# Editing a minibinder against a glyoxalase family protein

The target is a glyoxalase family protein from Dikarya.

Target sequence: MPLITGIAHVNLTVPPGTLEQAASFYEGTLGLTRAPVPALQKDSLAWFDITPGEQQIHVSTNCSTKNDPKASRHPCFKLESPEKLAELREKIWAHFEKKDEASPSEADKPGAENSGAKGVEYPTRFFARDYAGNRLEFSL

Starting binder: SNMSLEELKREIKRLARRLKRLSSYPANQRIASKYLESAQRTKDEGSRRILAKVLQMARQHVKAQKAQNAADGIDDDDD

Predicted complex (target, then binder):
């Protein structure tokens, strides 16, 4: 029986003062649910449920101020169906086109090739970067 | 293309079944089943646009699998 049973959360760093931009993207566009944070940290943290009580995205303003816009490391979010994957890709692209402060800095255009490695991994995934440069993958 | 809802559903099912024949890997079997389920549960003409995206996805997947089989020397006799 393995000692590690899952990933409780992944932490992503965004610029200070931008937690509402993070909520606009992670809650508003991705559809994650904003979860309570400890009261003393509400100005520096935002937490989002992927699966309530199981997995979260943690957004923090307490780390170094710059993400490398070319860094390849990223979490991969799982989607339950091809149509939901296609719908999310369209929602992220629409937010990219809005060009507001919370818009992703990169997004794979619906209908085009994805921006990941080409191969036989089958085209059942796409990528984006949030406004702070964090790379994200979305897959079946 | 200008496919009807029923044409989209039929073509997605065809490609999903073809994907199952092209690869025995469990991941491809699961994904092919997801294509089938997507086509089977969708009855709303308003979803036709999204099914067109699913069709495009399925086409790319079959194409990629055929290319991999050719690179691996696997004979694809289902054309």
């Amino acid at each position: 029986m393995p000692l590690i049973t899952g990933i409780a959360h992944v932490n992503l760093t965004v610029p200070p003062g931008t937690l509402e931009q993070a909520a606009s993207f992670y809650e508003g566009t991705l559809g994650l649910t904003r979860a309570p944070v400890p009261a003393l940290q509400k100005d520096s943290l935002a937490w989002f449920d992927i699966t309530p009580g199981e997995q979260q995205i943690h957004v923090s303003t307490n780390c170094s101020t710059k993400n490398d816009p070319k860094a390849s490391r990223h979490p991969c979010f799982k989607l339950e169906s091809p149509e939901k994957l296609a719908e999310l890709r369209e929602k992220i692209w629409a937010h990219f086109e809005k060009k507001d402060e919370a818009s992703p800095s990169e997004a794979d255009k619906p209908g085009a090739e994805n921006s990941g490695a080409k191969g036989v991994e089958y085209p059942t995934r796409f990528f984006a970067r949030d406004y702070a440069g964090n790379r994200l993958e979305f897959s079946l | 293309s200008n496919m009807s809802l029923e044409e989209l559903k039929r073509e997605i099912k065809r490609l999903a079944r073809r994907l199952k024949r092209l690869s025995s890997y469990p991941a491809n079997q699961r994904i092919a089943s997801k294509y089938l389920e997507s086509a089977q549960r969708t009855k709303d003409e308003g979803s036709r646009r999204i099914l067109a995206k699913v069709l495009q996805m399925a086409r790319q997947h079959v194409k990629a699998q055929k290319a991999q089989n050719a690179a691996d020397g696997i004979d694809d006799d289902d054309d």

All structures and binding changes described here are computed predictions, not laboratory observations.

## I31L, K34V, Q60H and Q65Y

The starting binder is the current lead. On its second helix, Ile31 touches target Thr124, while Lys34 touches target Pro82 and hydrogen-bonds to target Glu80's backbone. On its third, Gln60 meets target Pro123 and Gln65 has no steady partner. How does this variant compare?

Prediction: It probably falls far short of the lead. No reliable binding arrangement emerges, so contacts cannot explain why.

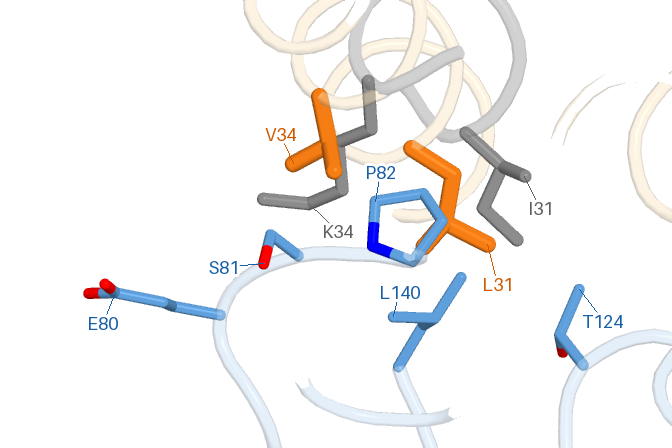
K34V and I31L near target Glu80, Pro82 and Thr124, with old side chains gray, new ones orange and target residues blue. The close-ups each come from a single predicted structure, whose polar contacts are dashed; the text follows the consensus of the predictions, so the two can differ.

## N28F, R41H, I50Y and Q56N

Binder Arg41 forms a salt bridge with target Glu83, Ile50 rests against target Glu83 and Glu87, and Gln56 hydrogen-bonds to target Gly111's backbone. Asn28 has no steady partner. Keep, cut or indifferent?

Prediction: Cut; predicted binding worsens sharply. The binder's placement is uncertain, but histidine, shorter and mostly neutral, may fail to replace arginine's salt bridge.

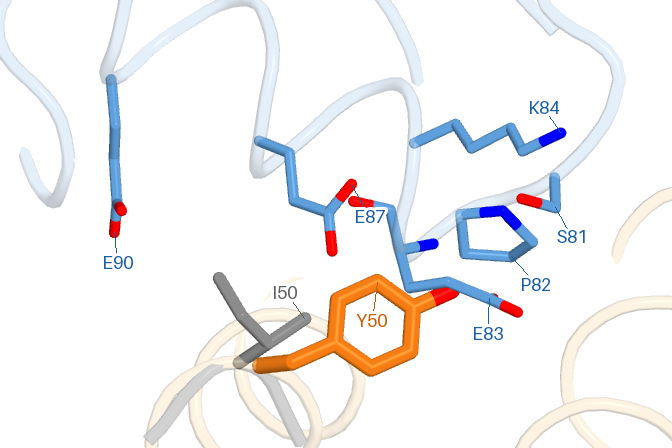
I50Y overlaid on the lead's pose, near target Glu83 and Glu87.

## R41H, Q56M, Q60I and Q68M

Binder Arg41 pairs with target Glu83, while Gln56, Gln60 and Gln68 meet target Gly111, Pro123 and Val120, respectively. Is this variant a stronger binder?

Prediction: No, it is expected to be weaker. No dependable pose emerges, though losing Arg41's charge may contribute.

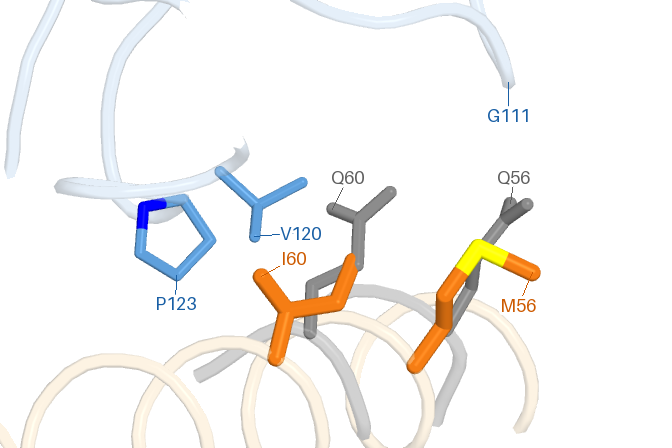
Q60I and Q56M near target Gly111 and Pro123.

## N28L, S38Y, H61F and Q68I

Binder Ser38 hydrogen-bonds to target Glu83, His61 and Gln68 touch target Pro123 and Val120, respectively, and Asn28 is unengaged. What is the expected outcome?

Prediction: Probably greatly diminished binding. The geometry is unresolved, but tyrosine may be too bulky for serine's place.

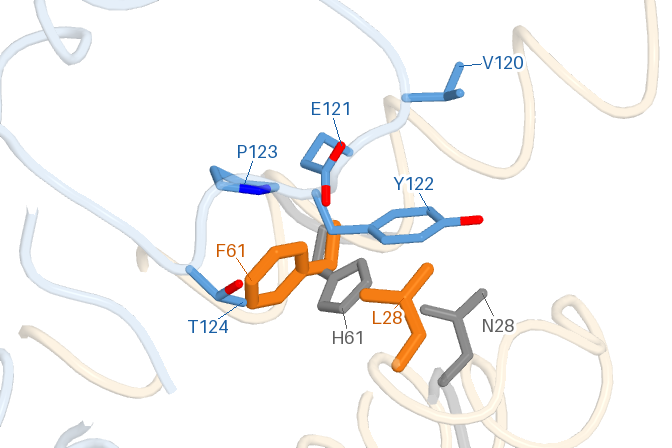
H61F and N28L overlaid on the lead's pose, near target Val120 and Pro123.

## L36E, Q56R, Q60S and H61N

Binder Gln56 bonds to target Gly111's backbone, Gln60 and His61 lie against target Pro123, and Leu36 has no steady partner. How does this variant compare?

Prediction: It probably underperforms the current lead. Two smaller side chains might cover target Pro123 poorly, though no reliable pose supports this.

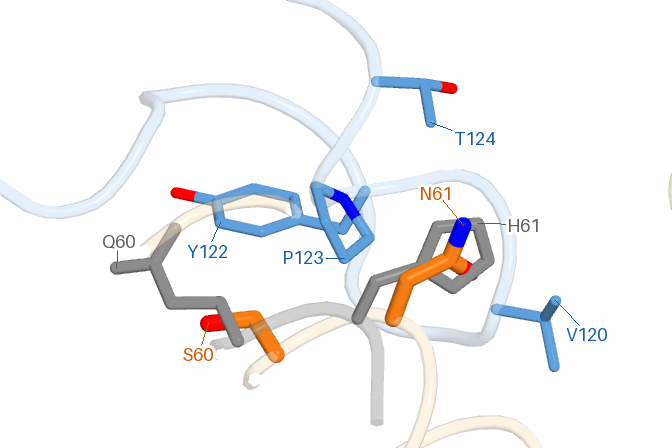
H61N and Q60S near target Pro123 and Thr124.

## N28L, S38K, I50Y and H61M

Binder Ser38 bonds to target Glu83, Ile50 touches target Glu83 and Glu87, His61 meets target Pro123, and Asn28 is unengaged. Keep, cut or indifferent?

Prediction: Cut; modelled binding worsens. Placement is uncertain, and crowding at binder positions 38 and 50 is one possible cause.

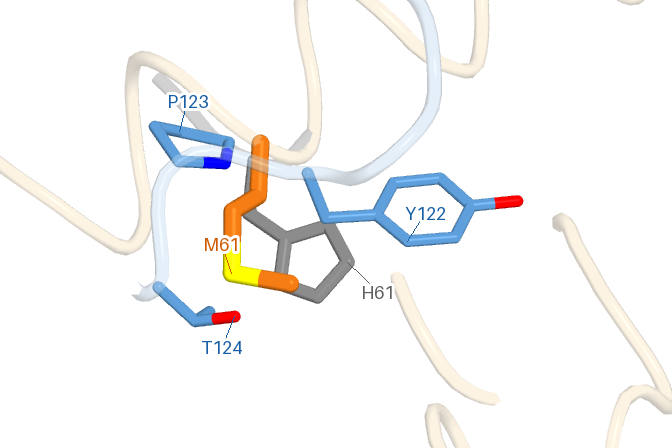
H61M overlaid on the lead's pose, near target Pro123 and Thr124.

## Y25R and N28Q

Neither binder Tyr25, in a loop, nor Asn28, on the second helix, steadily touches the target. Is this variant a stronger binder?

Prediction: Yes, it is predicted to be stronger and becomes the current lead. Gln28 grazes target Val120, while Arg25 finds no steady partner. Glutamine's extra reach may help, but so faint a contact explains little.

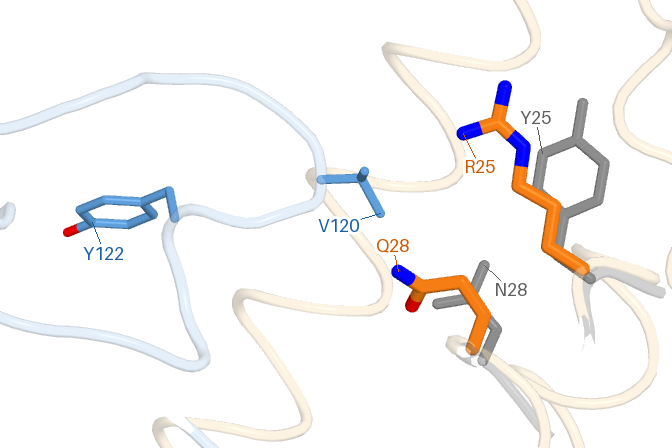
N28Q and Y25R with target Val120 and Tyr122.

## R49K and K63R

On the binder's third helix, Arg49 forms a salt bridge with target Glu90, and Lys63 is unengaged. What is the expected outcome?

Prediction: Probably unchanged binding, so the lead stays. Neither new residue holds a target contact, and binder Met57 leaves target Pro123. Binder Lys53 now pairs with target Glu90, perhaps compensating for the lost bridge.

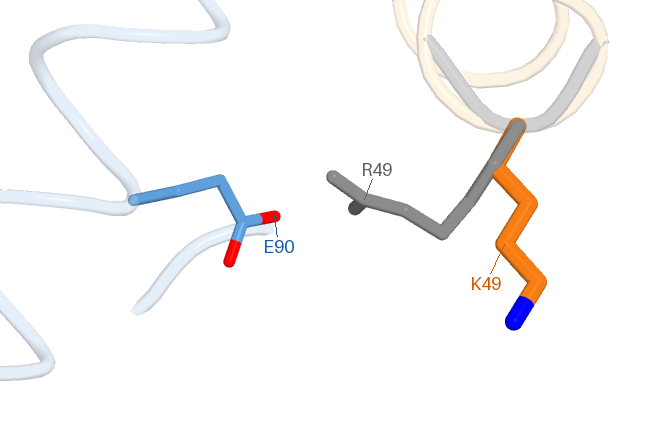
R49K with target Glu90.

## K34H, K53E, M57L and Q60V

Binder Lys34 meets target Glu80 and Pro82, and Lys53 grazes target Ala86 and Glu90. Met57 covers target Pro82, Leu85 and Pro123, sharing the last with Gln60. How does this variant compare?

Prediction: It probably underperforms the lead. His34 keeps only target Pro82, Leu57 makes faint contacts, Val60 disengages and Gln56 loses its hydrogen bond. Looser packing and repulsion between Glu53 and nearby target Glu90 are plausible causes.

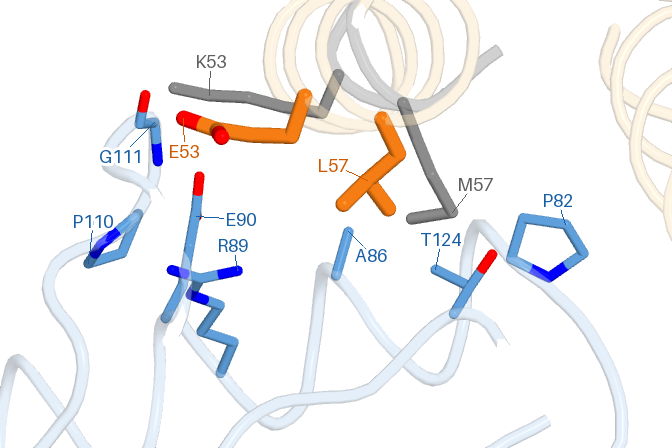
M57L and K53E near target Pro82, Ala86 and Glu90.

## I50H and Q60F

Binder Ile50 sits against target Glu83, Ala86 and Glu87, and Gln60 against target Pro123. Keep, cut or indifferent?

Prediction: Cut; computed binding drops steeply. Either ring may fit poorly, but without a trustworthy pose the cause stays open.

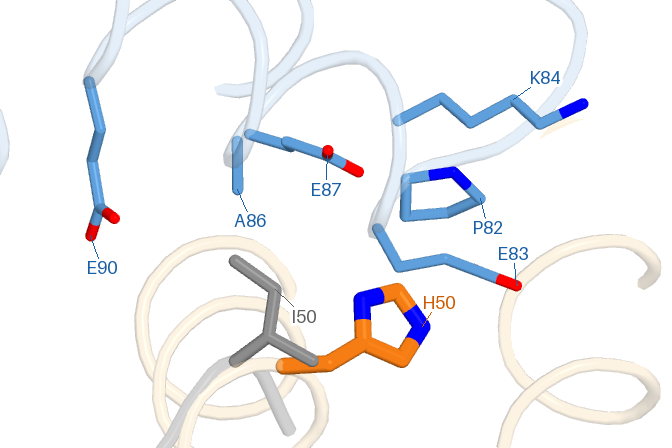
I50H overlaid on the lead's pose, near target Glu83, Ala86 and Glu87.

## K34L, Y35A, K53N and M57I

Binder Lys34, Tyr35 and Met57 all touch target Pro82, with Lys34 also bonding to target Glu80. Lys53 brushes target Ala86 and Glu90. Is this variant a stronger binder?

Prediction: No, it is expected to be much weaker. Its placement is unclear, but changing three neighbours of that proline may disrupt the packing around it.

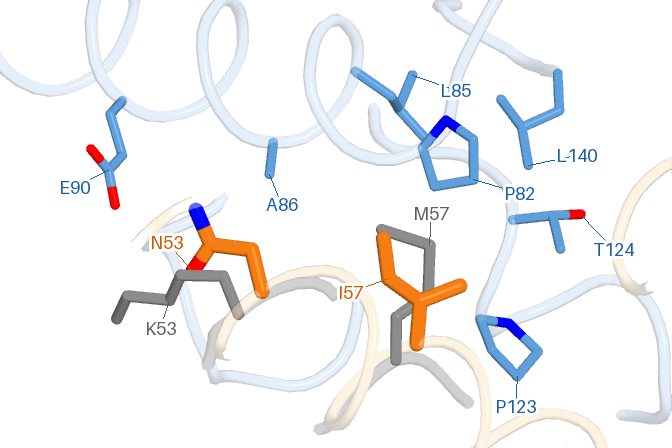
M57I and K53N overlaid on the lead's pose, near target Pro82, Leu85 and Glu90.

## S38T, R41K, K53T and V54E

Binder Ser38 and Arg41 bond to target Glu83, Val54 rests on target Pro82 and Glu83, and Lys53 skims target Ala86 and Glu90. What is the expected outcome?

Prediction: Probably greatly diminished binding. No firm pose emerges, though Glu54 may bury a negative charge beside target Glu83.

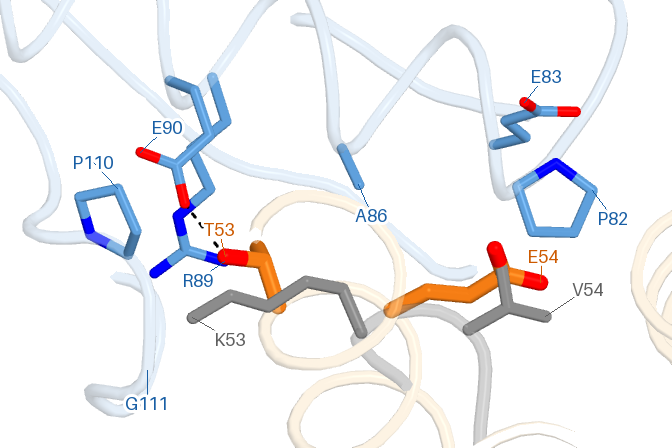
K53T and V54E near target Pro82, Glu83 and Glu90.

## L36E, K43Y, E45R and H61S

Leu36, Lys43 and Glu45, on the binder's second helix, have no steady target contacts. Binder His61 touches target Pro123. How does this variant compare?

Prediction: It probably outperforms the current lead, and replaces it. Arg45 forms a salt bridge with target Glu87, Ser61 grazes target Pro123 and Thr124, and Glu36 and Tyr43 remain unengaged. Packing shifts elsewhere too, with Ser38 reaching target Pro82. Reversing the charge at 45 plausibly suits this acidic target helix, though that edit is not tested alone.

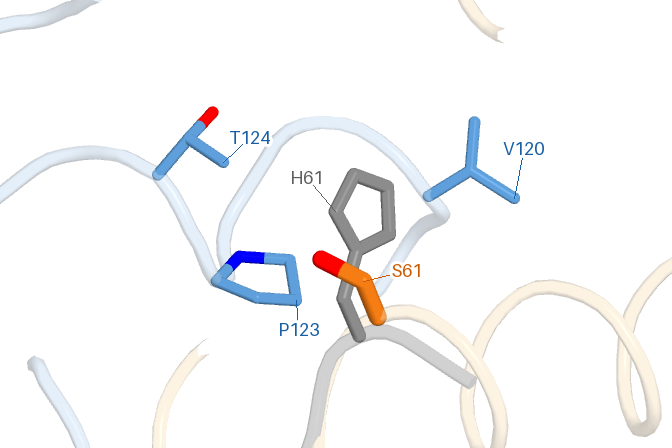
H61S near target Pro123 and Thr124.

## R45L and Q56M

Binder Arg45 pairs with target Glu87, and Gln56 touches target Gly111 and bonds to its backbone. Keep, cut or indifferent?

Prediction: Cut; predicted binding worsens. Leu45 disengages, and Met56 touches the glycine without a hydrogen bond. Either loss may matter, even though binder Lys53 gains a bridge to target Glu90.

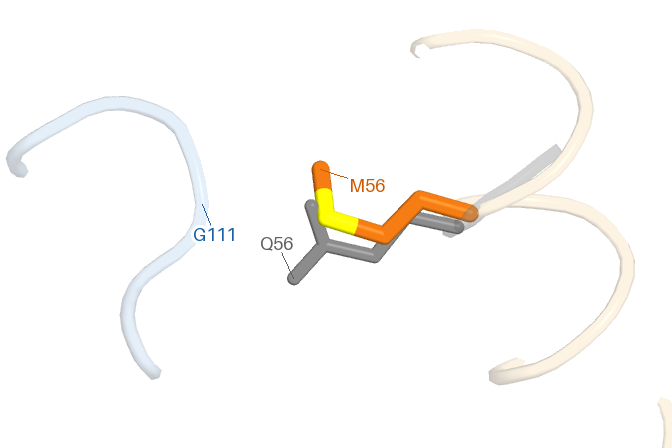
Q56M beside target Gly111.

## K34R, R41S, I50T and Q65V

Binder Lys34 meets target Glu80 and Pro82, Arg41 pairs with target Glu83, Ile50 spans target Glu83 and Glu87, and Gln65 now touches target Val120. Is this variant a stronger binder?

Prediction: No, it is modelled as far weaker. Arg34 keeps only target Pro82, Ser41 disengages, Thr50 keeps only target Glu83, and Val65's contact is faint. Losing a salt bridge, a hydrogen bond and packing together likely explains the drop.

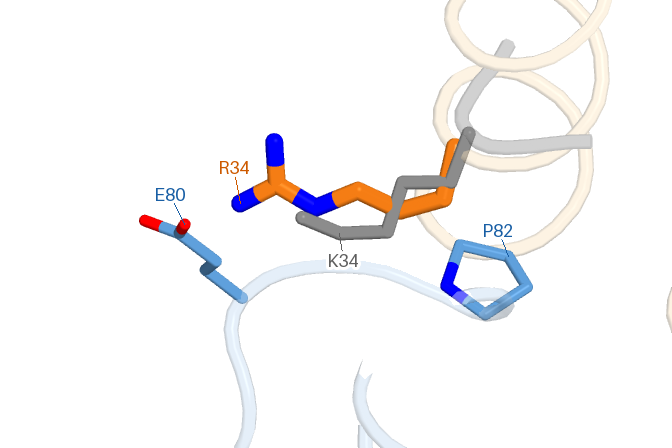
K34R near target Glu80 and Pro82.

## K34E, K53I, Q56A and Q65S

Binder Lys34 and Gln56 bond to the target backbone at Glu80 and Gly111, respectively. Lys53 grazes target Ala86, Glu90 and Pro110, and Gln65 touches target Val120. What is the expected outcome?

Prediction: Probably improved binding, making this the current lead. Ile53 settles against all three residues that lysine only grazed. Glu34 and Ala56 keep their packing but lose the hydrogen bonds, and Ser65's contact is faint. Binder Gln60 gains a bond to target Ala112's backbone, and Lys63 a salt bridge with target Glu113. These gains and the added nonpolar packing may outweigh the losses.

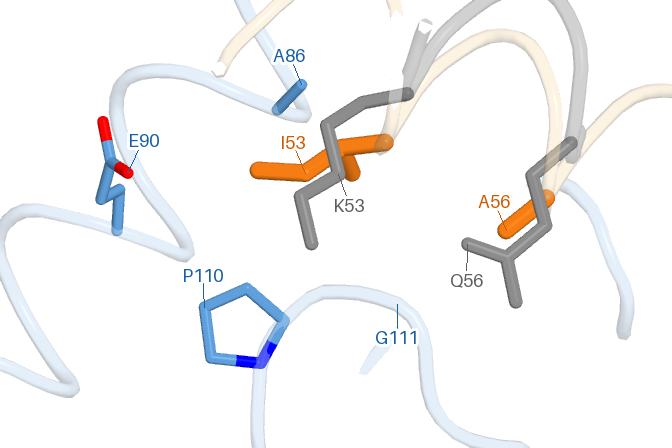
K53I and Q56A near target Ala86, Glu90, Pro110 and Gly111.

## E34Y and S65Q

Binder Glu34 rests on target Pro82, and Ser65 brushes target Val120. How does this variant compare?

Prediction: It probably underperforms the lead. Tyr34 additionally reaches target Leu140, and Gln65 meets target Val120 more fully, so the contacts do not explain the decline.

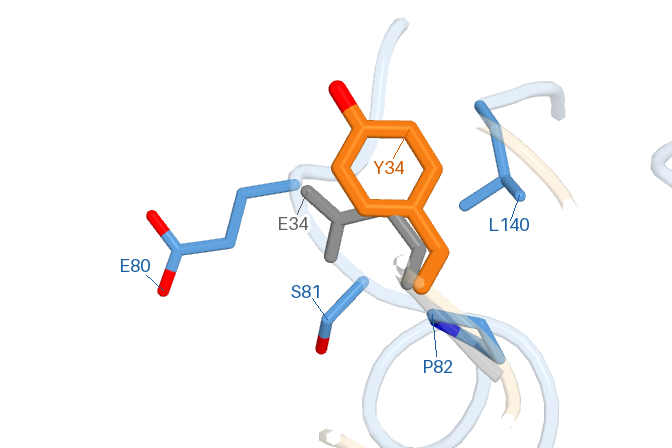
E34Y near target Pro82 and Leu140.

## R25W and I50R

Binder Arg25 now skims target Val120, while Ile50 lies against target Glu83, Ala86 and Glu87. Keep, cut or indifferent?

Prediction: Cut; expected binding worsens greatly. No reliable pose emerges. Despite the nearby acids, position 50 may need compact nonpolar packing, although Trp25 could also be responsible.

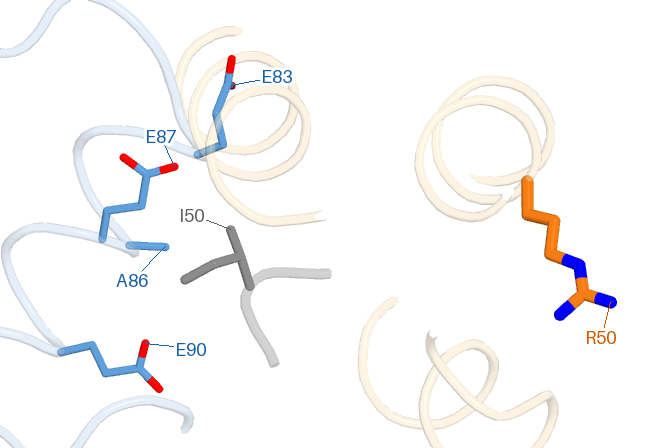
I50R overlaid on the lead's pose, near target Glu83, Ala86 and Glu87.

## The resulting design

The best design carries Y25R, N28Q, K34E, L36E, K43Y, E45R, K53I, Q56A, H61S and Q65S. It is predicted to bind far better than the start, with a confidently modelled interface.

Final binder: SNMSLEELKREIKRLARRLKRLSSRPAQQRIASEYEESAQRTYDRGSRRILAIVLAMARQSVKASKAQNAADGIDDDDD

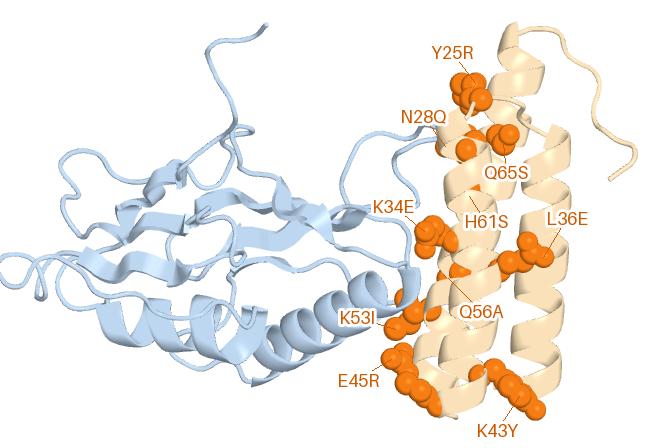
The final complex, with the target pale blue, the binder pale orange and side chains changed from the start as orange spheres.

## What this target wants from a binder

The predictions favor nonpolar packing bordered by positive charge. Binder Tyr35, Val54 and Met57 gather around target Pro82, and Ile50 and Ile53 cover target Ala86. Binder Arg41, Arg45 and Arg49 pair with target Glu83, Glu87 and Glu90, respectively, while the small Ser38 hydrogen-bonds to target Glu83.

Along the target's loops, the favored binder has small residues at 56 and 61, a hydrogen-bonding Gln60, Lys63 opposite target Glu113, and Gln28 and Gln68 against target Val120.

The predictions discourage replacing Ile50, Arg41, Met57 or Gln60, enlarging Ser38, or placing acids at binder positions 53 and 54. Because every variant combines edits, each of these preferences is an inference.